Scientist: The binder covers a patch of helices and loops on a phosphoesterase from Anaerococcus, where tyrosines lie among acidic side chains.

The target is: MKILVTSDTHGMYDAISDYILSHDDIDLLIHAGDGLEDVEKIYYETGIAHYAVKGNNDYFIEEDYEKVINLGDKKIFLSHGHRYNIDFTYENILEKAKQESCDIIIFGHIHKYVNEIKNGILLLNPGSPYLARDGFYGFVILEIDDKIKLNRIELN

The starting minibinder, with three helices, is: MKEERKEERLKKLKKEVEKKSKELVEKYYGPGAAKKYTIKEAFSNPKLQKEMKAMVKRLRKKYQ

The predicted pose of the binder on its target:
Amino acid sequence: MKILVTSDTHGMYDAISDYILSHDDIDLLIHAGDGLEDVEKIYYETGIAHYAVKGNNDYFIEEDYEKVINLGDKKIFLSHGHRYNIDFTYENILEKAKQESCDIIIFGHIHKYVNEIKNGILLLNPGSPYLARDGFYGFVILEIDDKIKLNRIELN
Amino acid sequence: MKEERKEERLKKLKKEVEKKSKELVEKYYGPGAAKKYTIKEAFSNPKLQKEMKAMVKRLRKKYQ
């Protein structure tokens, strides 16, 4: 299963739609917040199955702030992170993911790529394809099969 | 393509995608299913989703 993971798109959706349309093996879009309108537009352009959560800049679209998603034998905690003090610590979101028995945390908000394992839980932030704070303007392809594989896709 | 033309195309795509989404839900879950369930609730069905992606790709070419 191949998953396009993005976050904090802030009005940039065209490049993501184009990637999905040119790569017919993308099964799912996951969006970690601050781009609910972008997800809607991507869906109407591509028909892709998706999960999205509400970020701190998503004002008018009704959506959950967090989700627990089962994908194969992996359990994903999806949250923008702004409600978990993510600017300063991972401890709050790690505690919540542990309570939900999650294997993976996908989050956003800080506009920086994160790929770390803490307490046996994968912390993944895809960064921002448009408003990056770490110089990486892109998203992540997450593969869940027997193993977890991550590929960073940089947009030019 | 100008921003205004892109917005008009997206508006047309939205209408057709919503219609086709209901048809696919009923194809896979039976008559009347689209009154109870949305396409989002069927996102876990890989065969339905593959059909949906292929259909939207064709619709997008139609409205270039």
């Amino acid at each position: 299963m191949k998953i396009l993971v993005t976050s904090d798109t802030h009005g940039m959706y065209d490049a993501i739609s184009d990637y999905i349309l040119s790569h017919d093996d993308i099964d799912l879009l996951i969006h970690a917040g601050d781009g609910l309108e972008d997800v809607e537009k991507i869906y109407y352009e591509t028909g892709i199955a998706h999960y999205a959560v509400k970020g701190n800049n998503d004002y008018f679209i009704e959506e959950d702030y967090e989700k627990v998603i089962n994908l194969g034998d992996k359990k994903i905690f999806l949250s923008h992170g702004h409600r978990y003090n993510i600017d300063f610590t991972y401890e709050n979101i790690l505690e919540k993911a542990k309570q939900e028995s999650c294997d993976i945390i996908i989050f956003g908000h800080i506009h920086k790529y994160v790929n770390e394992i803490k307490n046996g839980i994968l912390l993944l932030n895809p960064g921002s394809p448009y408003l990056a704070r770490d110089g990486f303007y892109g998203f992540v392809i997450l593969e869940i099969d027997d193993k977890i594989k991550l590929n960073r896709i940089e947009l030019n | 393509m100008k921003e205004e033309r892109k917005e008009e195309r997206l508006k047309k795509l939205k209408k057709e995608v919503e219609k086709k989404s209901k048809e696919l839900v009923e194809k896979y879950y039976g008559p009347g299913a689209a009154k109870k369930y949305t396409i989002k609730e069927a996102f876990s069905n890989p065969k339905l989703q593959k059909e949906m992606k292929a259909m939207v790709k064709r619709l997008r070419k139609k409205y270039q």

Colleague: All the structures and outcomes here are computed, and no binding has been measured. Each mutant builds on the current lead, the best design so far.

Scientist: What comes of changing the binder's L to M at position 13 and V to R at position 17?

Colleague: Predicted binding is greatly reduced, with no reliable placement. In helix 1, L13 grazes target Y44 and V17 rests against target Y43 and Y44. A long, charged arginine may fit poorly there.

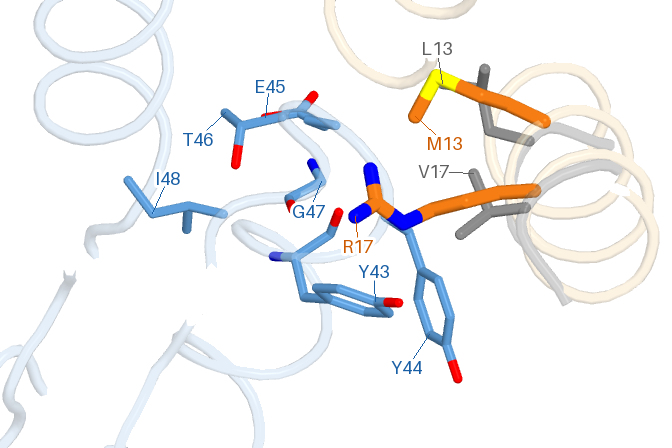
V to R at position 17 and L to M at position 13, overlaid on the earlier pose near target Y43 and Y44, with old side chains gray, new ones orange and target residues blue. Throughout, dashed lines are the polar contacts of just the one model drawn; some don't hold up in repeat predictions, and the text doesn't count them.

Scientist: And K to R at position 57 with R to L at position 60?

Colleague: The calculation strongly disfavors it and leaves the complex uncertain. Both original helix 3 residues touch target L21, K57 only lightly. Leucine cannot keep R60's salt bridge to target D18, which may contribute.

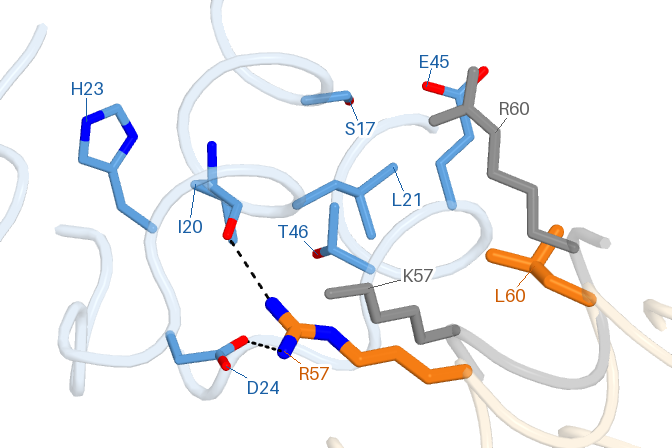
K to R at position 57 and R to L at position 60, near target L21.

Scientist: Take K to H at position 14, K to R at position 40, M to Q at position 52 and V to F at position 56.

Colleague: That is a far poorer predicted binder, without a convincing fit. K14 contacts target Y44, and K40 brushes target H50. M52 and V56 lie over target G47, where added polarity or bulk could spoil close packing.

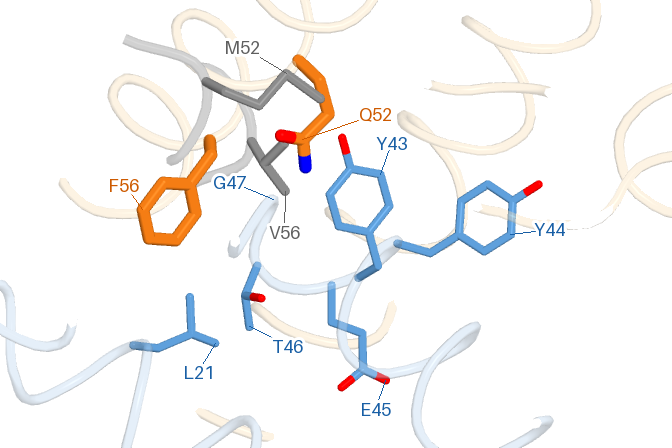
V to F at position 56 and M to Q at position 52, near target G47.

Scientist: How about E to S at position 7, L to T at position 10, K to M at position 14 and R to Y at position 60?

Colleague: The predicted effect is strongly negative. E7 has no steady partner, but L10 meets target K41 and E45, K14 target Y44, and R60 target D18 and L21. The mutant has no dependable pose to show which change matters.

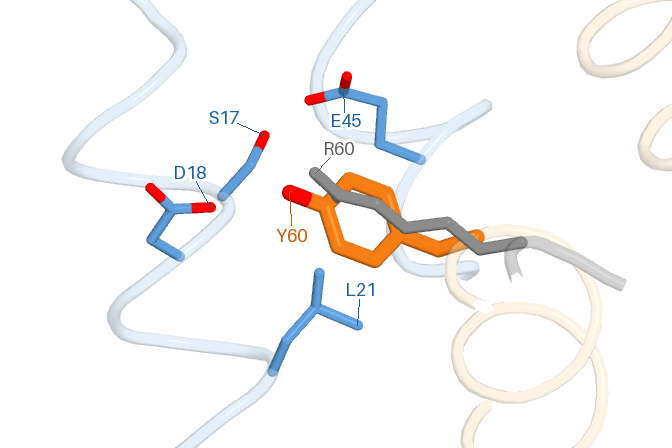
R to Y at position 60, overlaid on the earlier pose near target D18 and L21.

Scientist: What about L to R at position 10 and F to P at position 43?

Colleague: They are predicted to impair binding. R10 only grazes target Y13, giving up leucine's packing. In helix 2, phenylalanine covers target Y43, A49 and H50, whereas proline, which can distort helices, scarcely reaches A49. Binder I39 gains packing, but K6, V17 and M52 lose some.

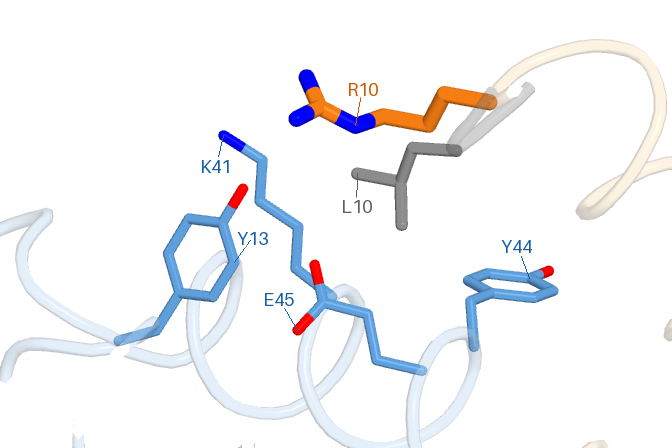
L to R at position 10, near target Y13, K41 and E45.

Scientist: Consider K to F at position 6, E to K at position 18, S to Q at position 21 and K to E at position 57.

Colleague: Predicted binding is sharply reduced, and placement is unclear. Phenylalanine cannot form K6's salt bridge to target D14. The hydrogen bonds from E18 and S21 to target Y44 and Y43 may also suffer.

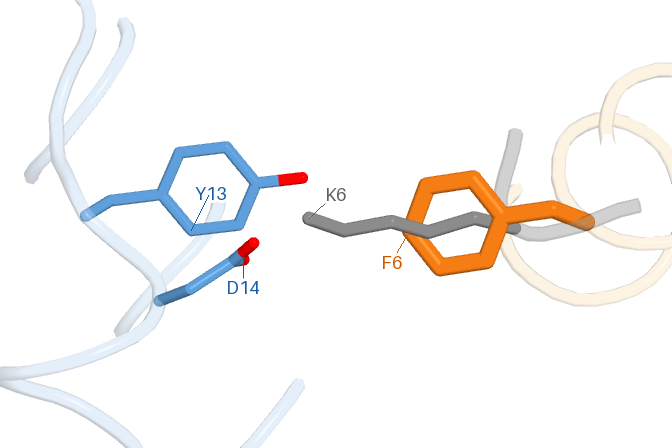
K to F at position 6, overlaid on the earlier pose near target Y13 and D14.

Scientist: And E to I at position 7, K to M at position 14, F to L at position 43 and R to M at position 60?

Colleague: This is heavily disfavored by the calculation, with no settled arrangement. It removes the ring against target Y43 and the charge facing target D18, and alters a contact with target Y44. Any could contribute.

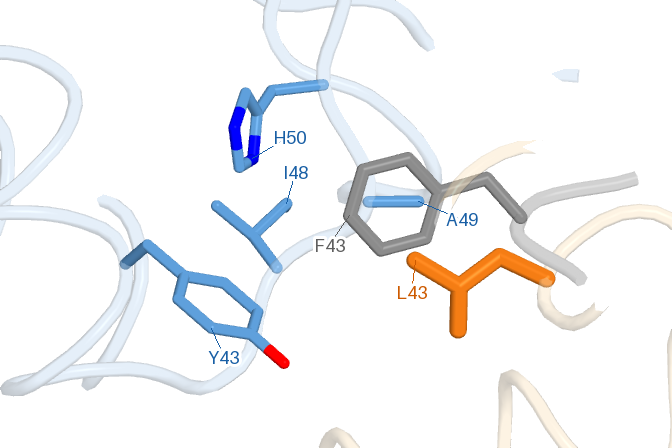
F to L at position 43, overlaid on the earlier pose near target Y43 and A49.

Scientist: What of K to R at position 6, I to V at position 39, F to M at position 43 and Q to H at position 49?

Colleague: Predicted binding is improved, and this becomes the current lead. Where lysine pairs with target D14, R6 lies against Y13 and D14 and forms salt bridges to D18 and E45. Its broad charged tip plausibly suits that acidic cluster. H49 adds packing against target D27 and I48 and a hydrogen bond to the A49 backbone. M43 keeps only target A49, and position 39 still just brushes target Y43. No single replacement can take the credit.

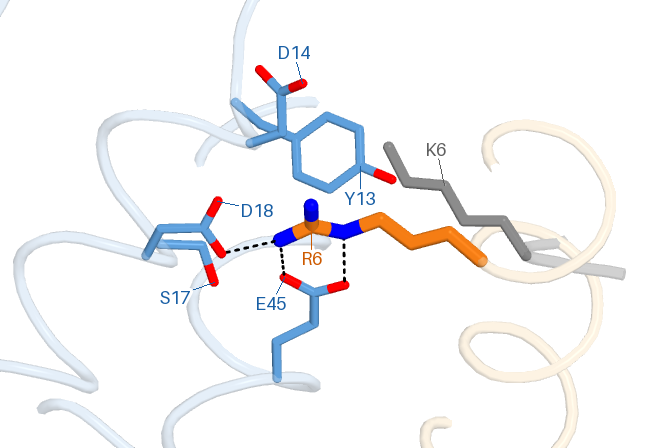
K to R at position 6, near target D14, D18 and E45.

Scientist: From there, V to I at position 39 and R to H at position 60?

Colleague: The predicted effect is large and negative, though the contacts hardly explain it. I39 gains packing against target Y43, and H60 meets target L21 and E45, as R60 now does. Binder M52 does lose target G47.

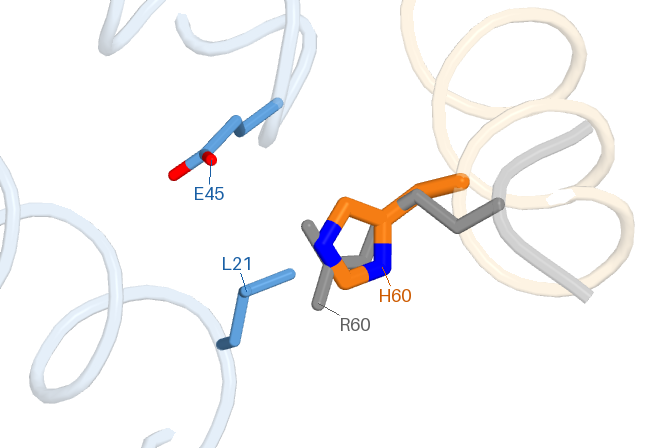
R to H at position 60, near target L21 and E45.

Scientist: Take K to F at position 14, E to T at position 18, M to Q at position 52 and V to P at position 56.

Colleague: They are predicted to impair binding severely, leaving no trustworthy pose. K14 and E18 both hold target Y44, and proline could disrupt helix 3 where it crosses target G47.

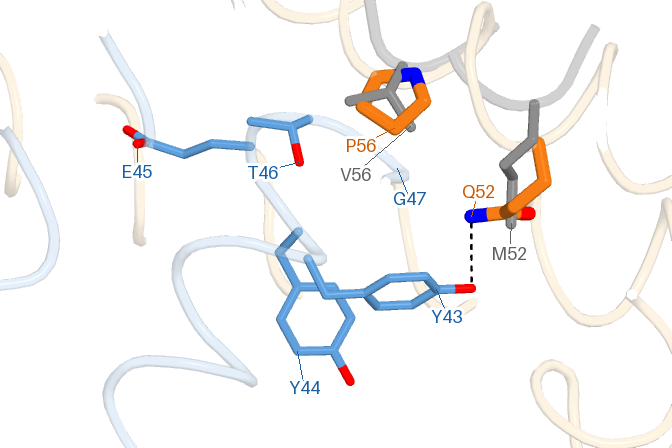
V to P at position 56 and M to Q at position 52, near target T46 and G47.

Scientist: And K to F at position 14 with M to Y at position 43?

Colleague: It is a much poorer predicted binder, with uncertain docking. Rigid rings replace flexible chains against target Y44 and A49, and perhaps crowd them.

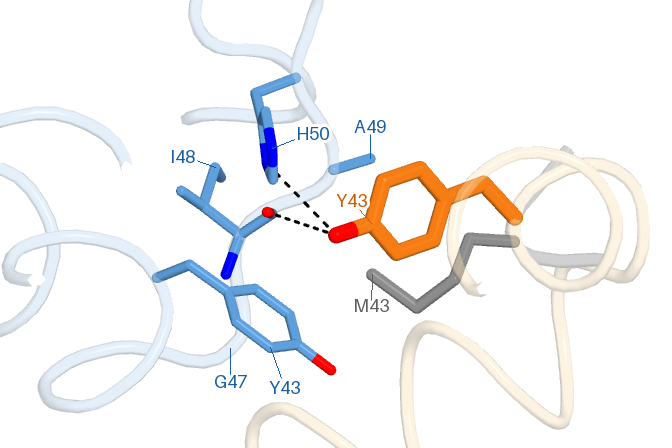
M to Y at position 43, near target A49 and H50.

Scientist: What about L to Q at position 10 and K to H at position 14?

Colleague: Predicted binding is greatly reduced, and no clear complex emerges. The original hydrocarbon chains lie along target K41, E45 and Y44, packing that glutamine and histidine may not reproduce.

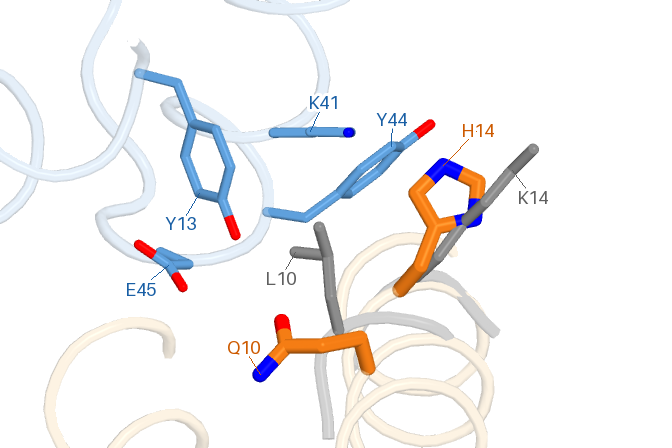
L to Q at position 10 and K to H at position 14, overlaid on the earlier pose near target K41 and Y44.

Scientist: Consider K to V at position 40, M to L at position 43, H to T at position 49 and M to Q at position 52.

Colleague: The calculation strongly disfavors this mutant and cannot place it reliably. Valine removes a positive charge near target K67, but disturbed contacts with target D27 and G47 through A49 may outweigh that relief.

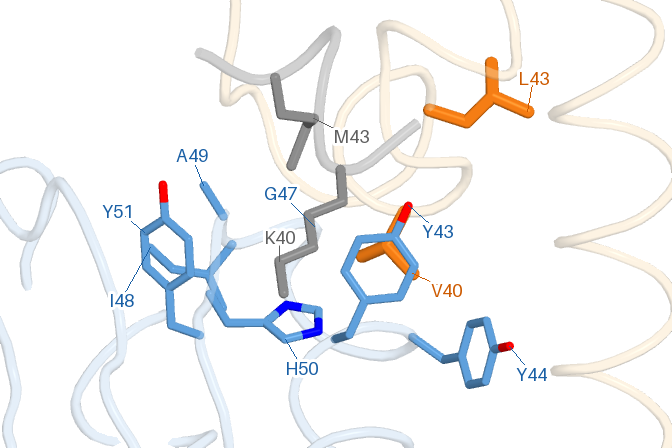
K to V at position 40 and M to L at position 43, overlaid on the earlier pose near target A49 and H50.

Scientist: How about E to Q at position 7 and K to I at position 14?

Colleague: The predicted effect is strongly negative, with the pose in doubt. In the current lead, E7 hydrogen-bonds to target Y13 and forms a salt bridge with K41. Glutamine lacks that charge, and branched isoleucine may sit poorly against target Y44.

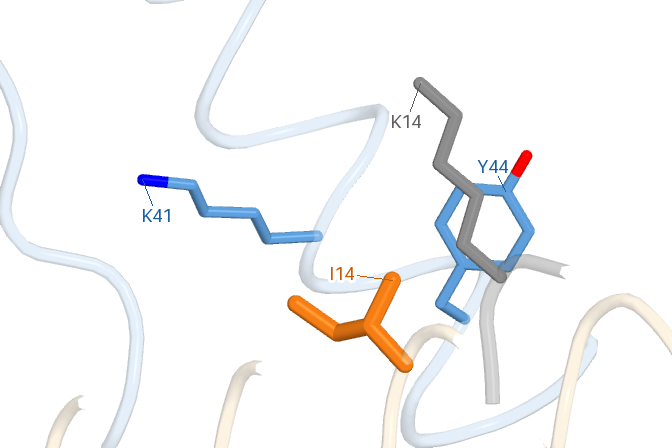
K to I at position 14, near target K41 and Y44.

Scientist: And K to Y at position 14 with V to S at position 56?

Colleague: That gives a far poorer predicted binder with no firm placement. Besides the change at target Y44, small, polar serine probably loses valine's packing across target E45, T46 and G47.

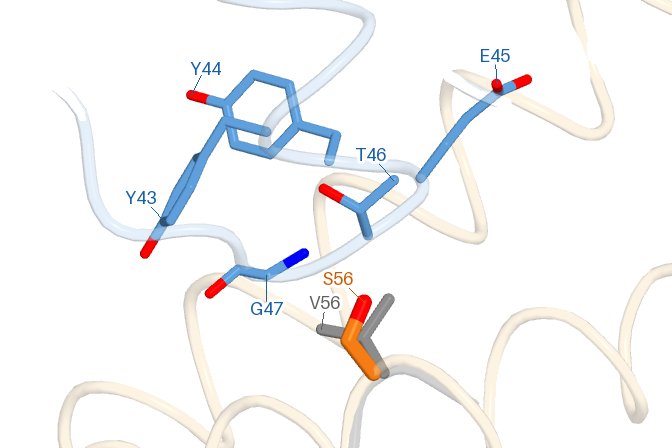
V to S at position 56, overlaid on the earlier pose near target E45 through G47.

Scientist: What of L to F at position 48 and R to Y at position 60?

Colleague: They are predicted to improve binding greatly, and both join the current lead. Y60 keeps arginine's partners, target L21 and E45, perhaps offering them a broader surface. Position 48 has no steady target contact before or after. Along helix 3, K53 regains target I48 and a hydrogen bond to the D24 backbone, and K57 bonds to target L21's backbone, although V17 in helix 1 loses target Y43. Helix 3 may be better seated. Since Y60 also appears in a disfavored mutant, its context seems to matter.

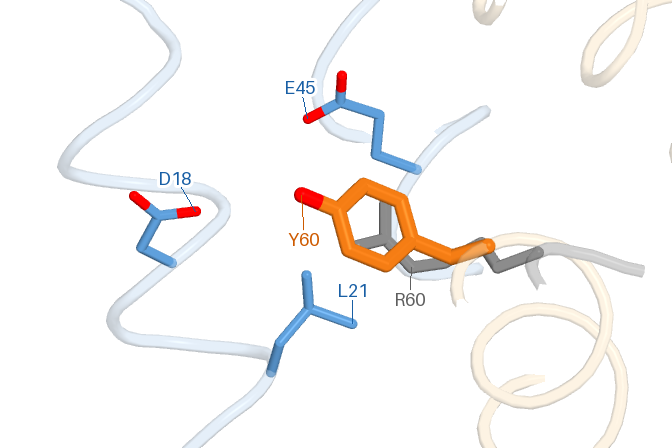
R to Y at position 60, near target D18, L21 and E45.

Scientist: Take R to N at position 6 and L to D at position 10.

Colleague: Predicted binding is steeply reduced, without a credible pose. Asparagine cannot keep the salt bridges to target D18 and E45, and aspartate brings a negative charge toward E45, probably repelling it.

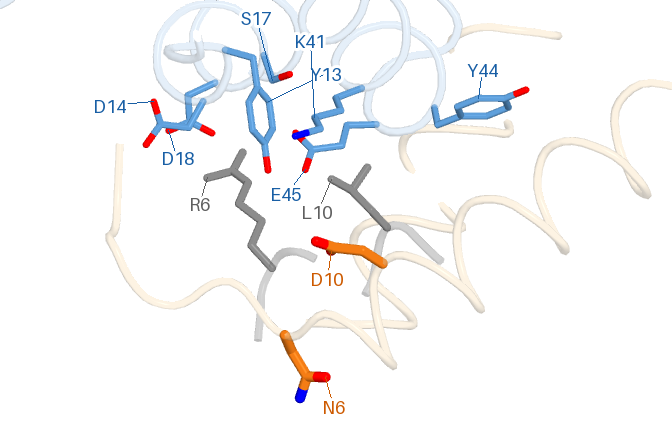
R to N at position 6 and L to D at position 10, overlaid on the earlier pose near target D18 and E45.

Scientist: And M to S at position 1 with Y to I at position 37?

Colleague: The pair is favored by the calculation and is kept. Neither loop position has a steady target partner before or after, so contacts do not explain the gain.

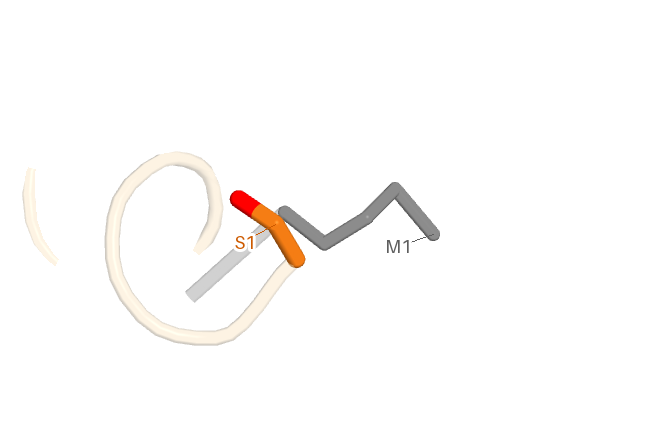
M to S at position 1, with no target residue close enough to draw.

Scientist: Which design comes out best overall?

Colleague: That last mutant, a far better predicted binder than the start, with a confidently modelled interface. It carries the new residues S1, R6, I37, V39, M43, F48, H49 and Y60.

Its sequence is: SKEERREERLKKLKKEVEKKSKELVEKYYGPGAAKKITVKEAMSNPKFHKEMKAMVKRLYKKYQ

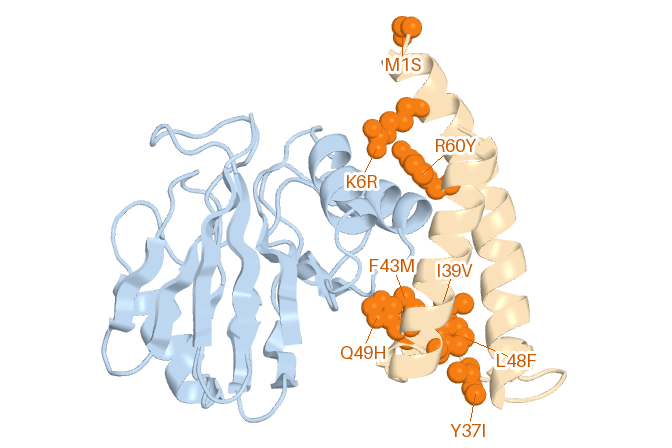
The final complex, with the target pale blue, the binder pale orange and side chains that differ from the start as orange spheres.

Scientist: So what does this target want from a binder?

Colleague: On helix 1, the predictions favor arginine at position 6 facing the target's acidic cluster, and glutamate at 7 facing target K41. Nonpolar L10 and L13 cover target E45, while K14, V17 and E18 supply packing and a hydrogen bond around target Y44.

On helix 3, they favor nonpolar M52 and V56 over target G47, tyrosine at 60 against target L21 when accompanied by binder F48, and H49, K53 and K57 hydrogen-bonding to the target's backbone. Helix 2 adds M43 against target A49.

They argue against losing the positive charge at binder position 6, polar residues at 10, 17 or 52, replacing K14 or V56, and proline in the contacting helices. Every mutant combines replacements, so each of these preferences remains an inference.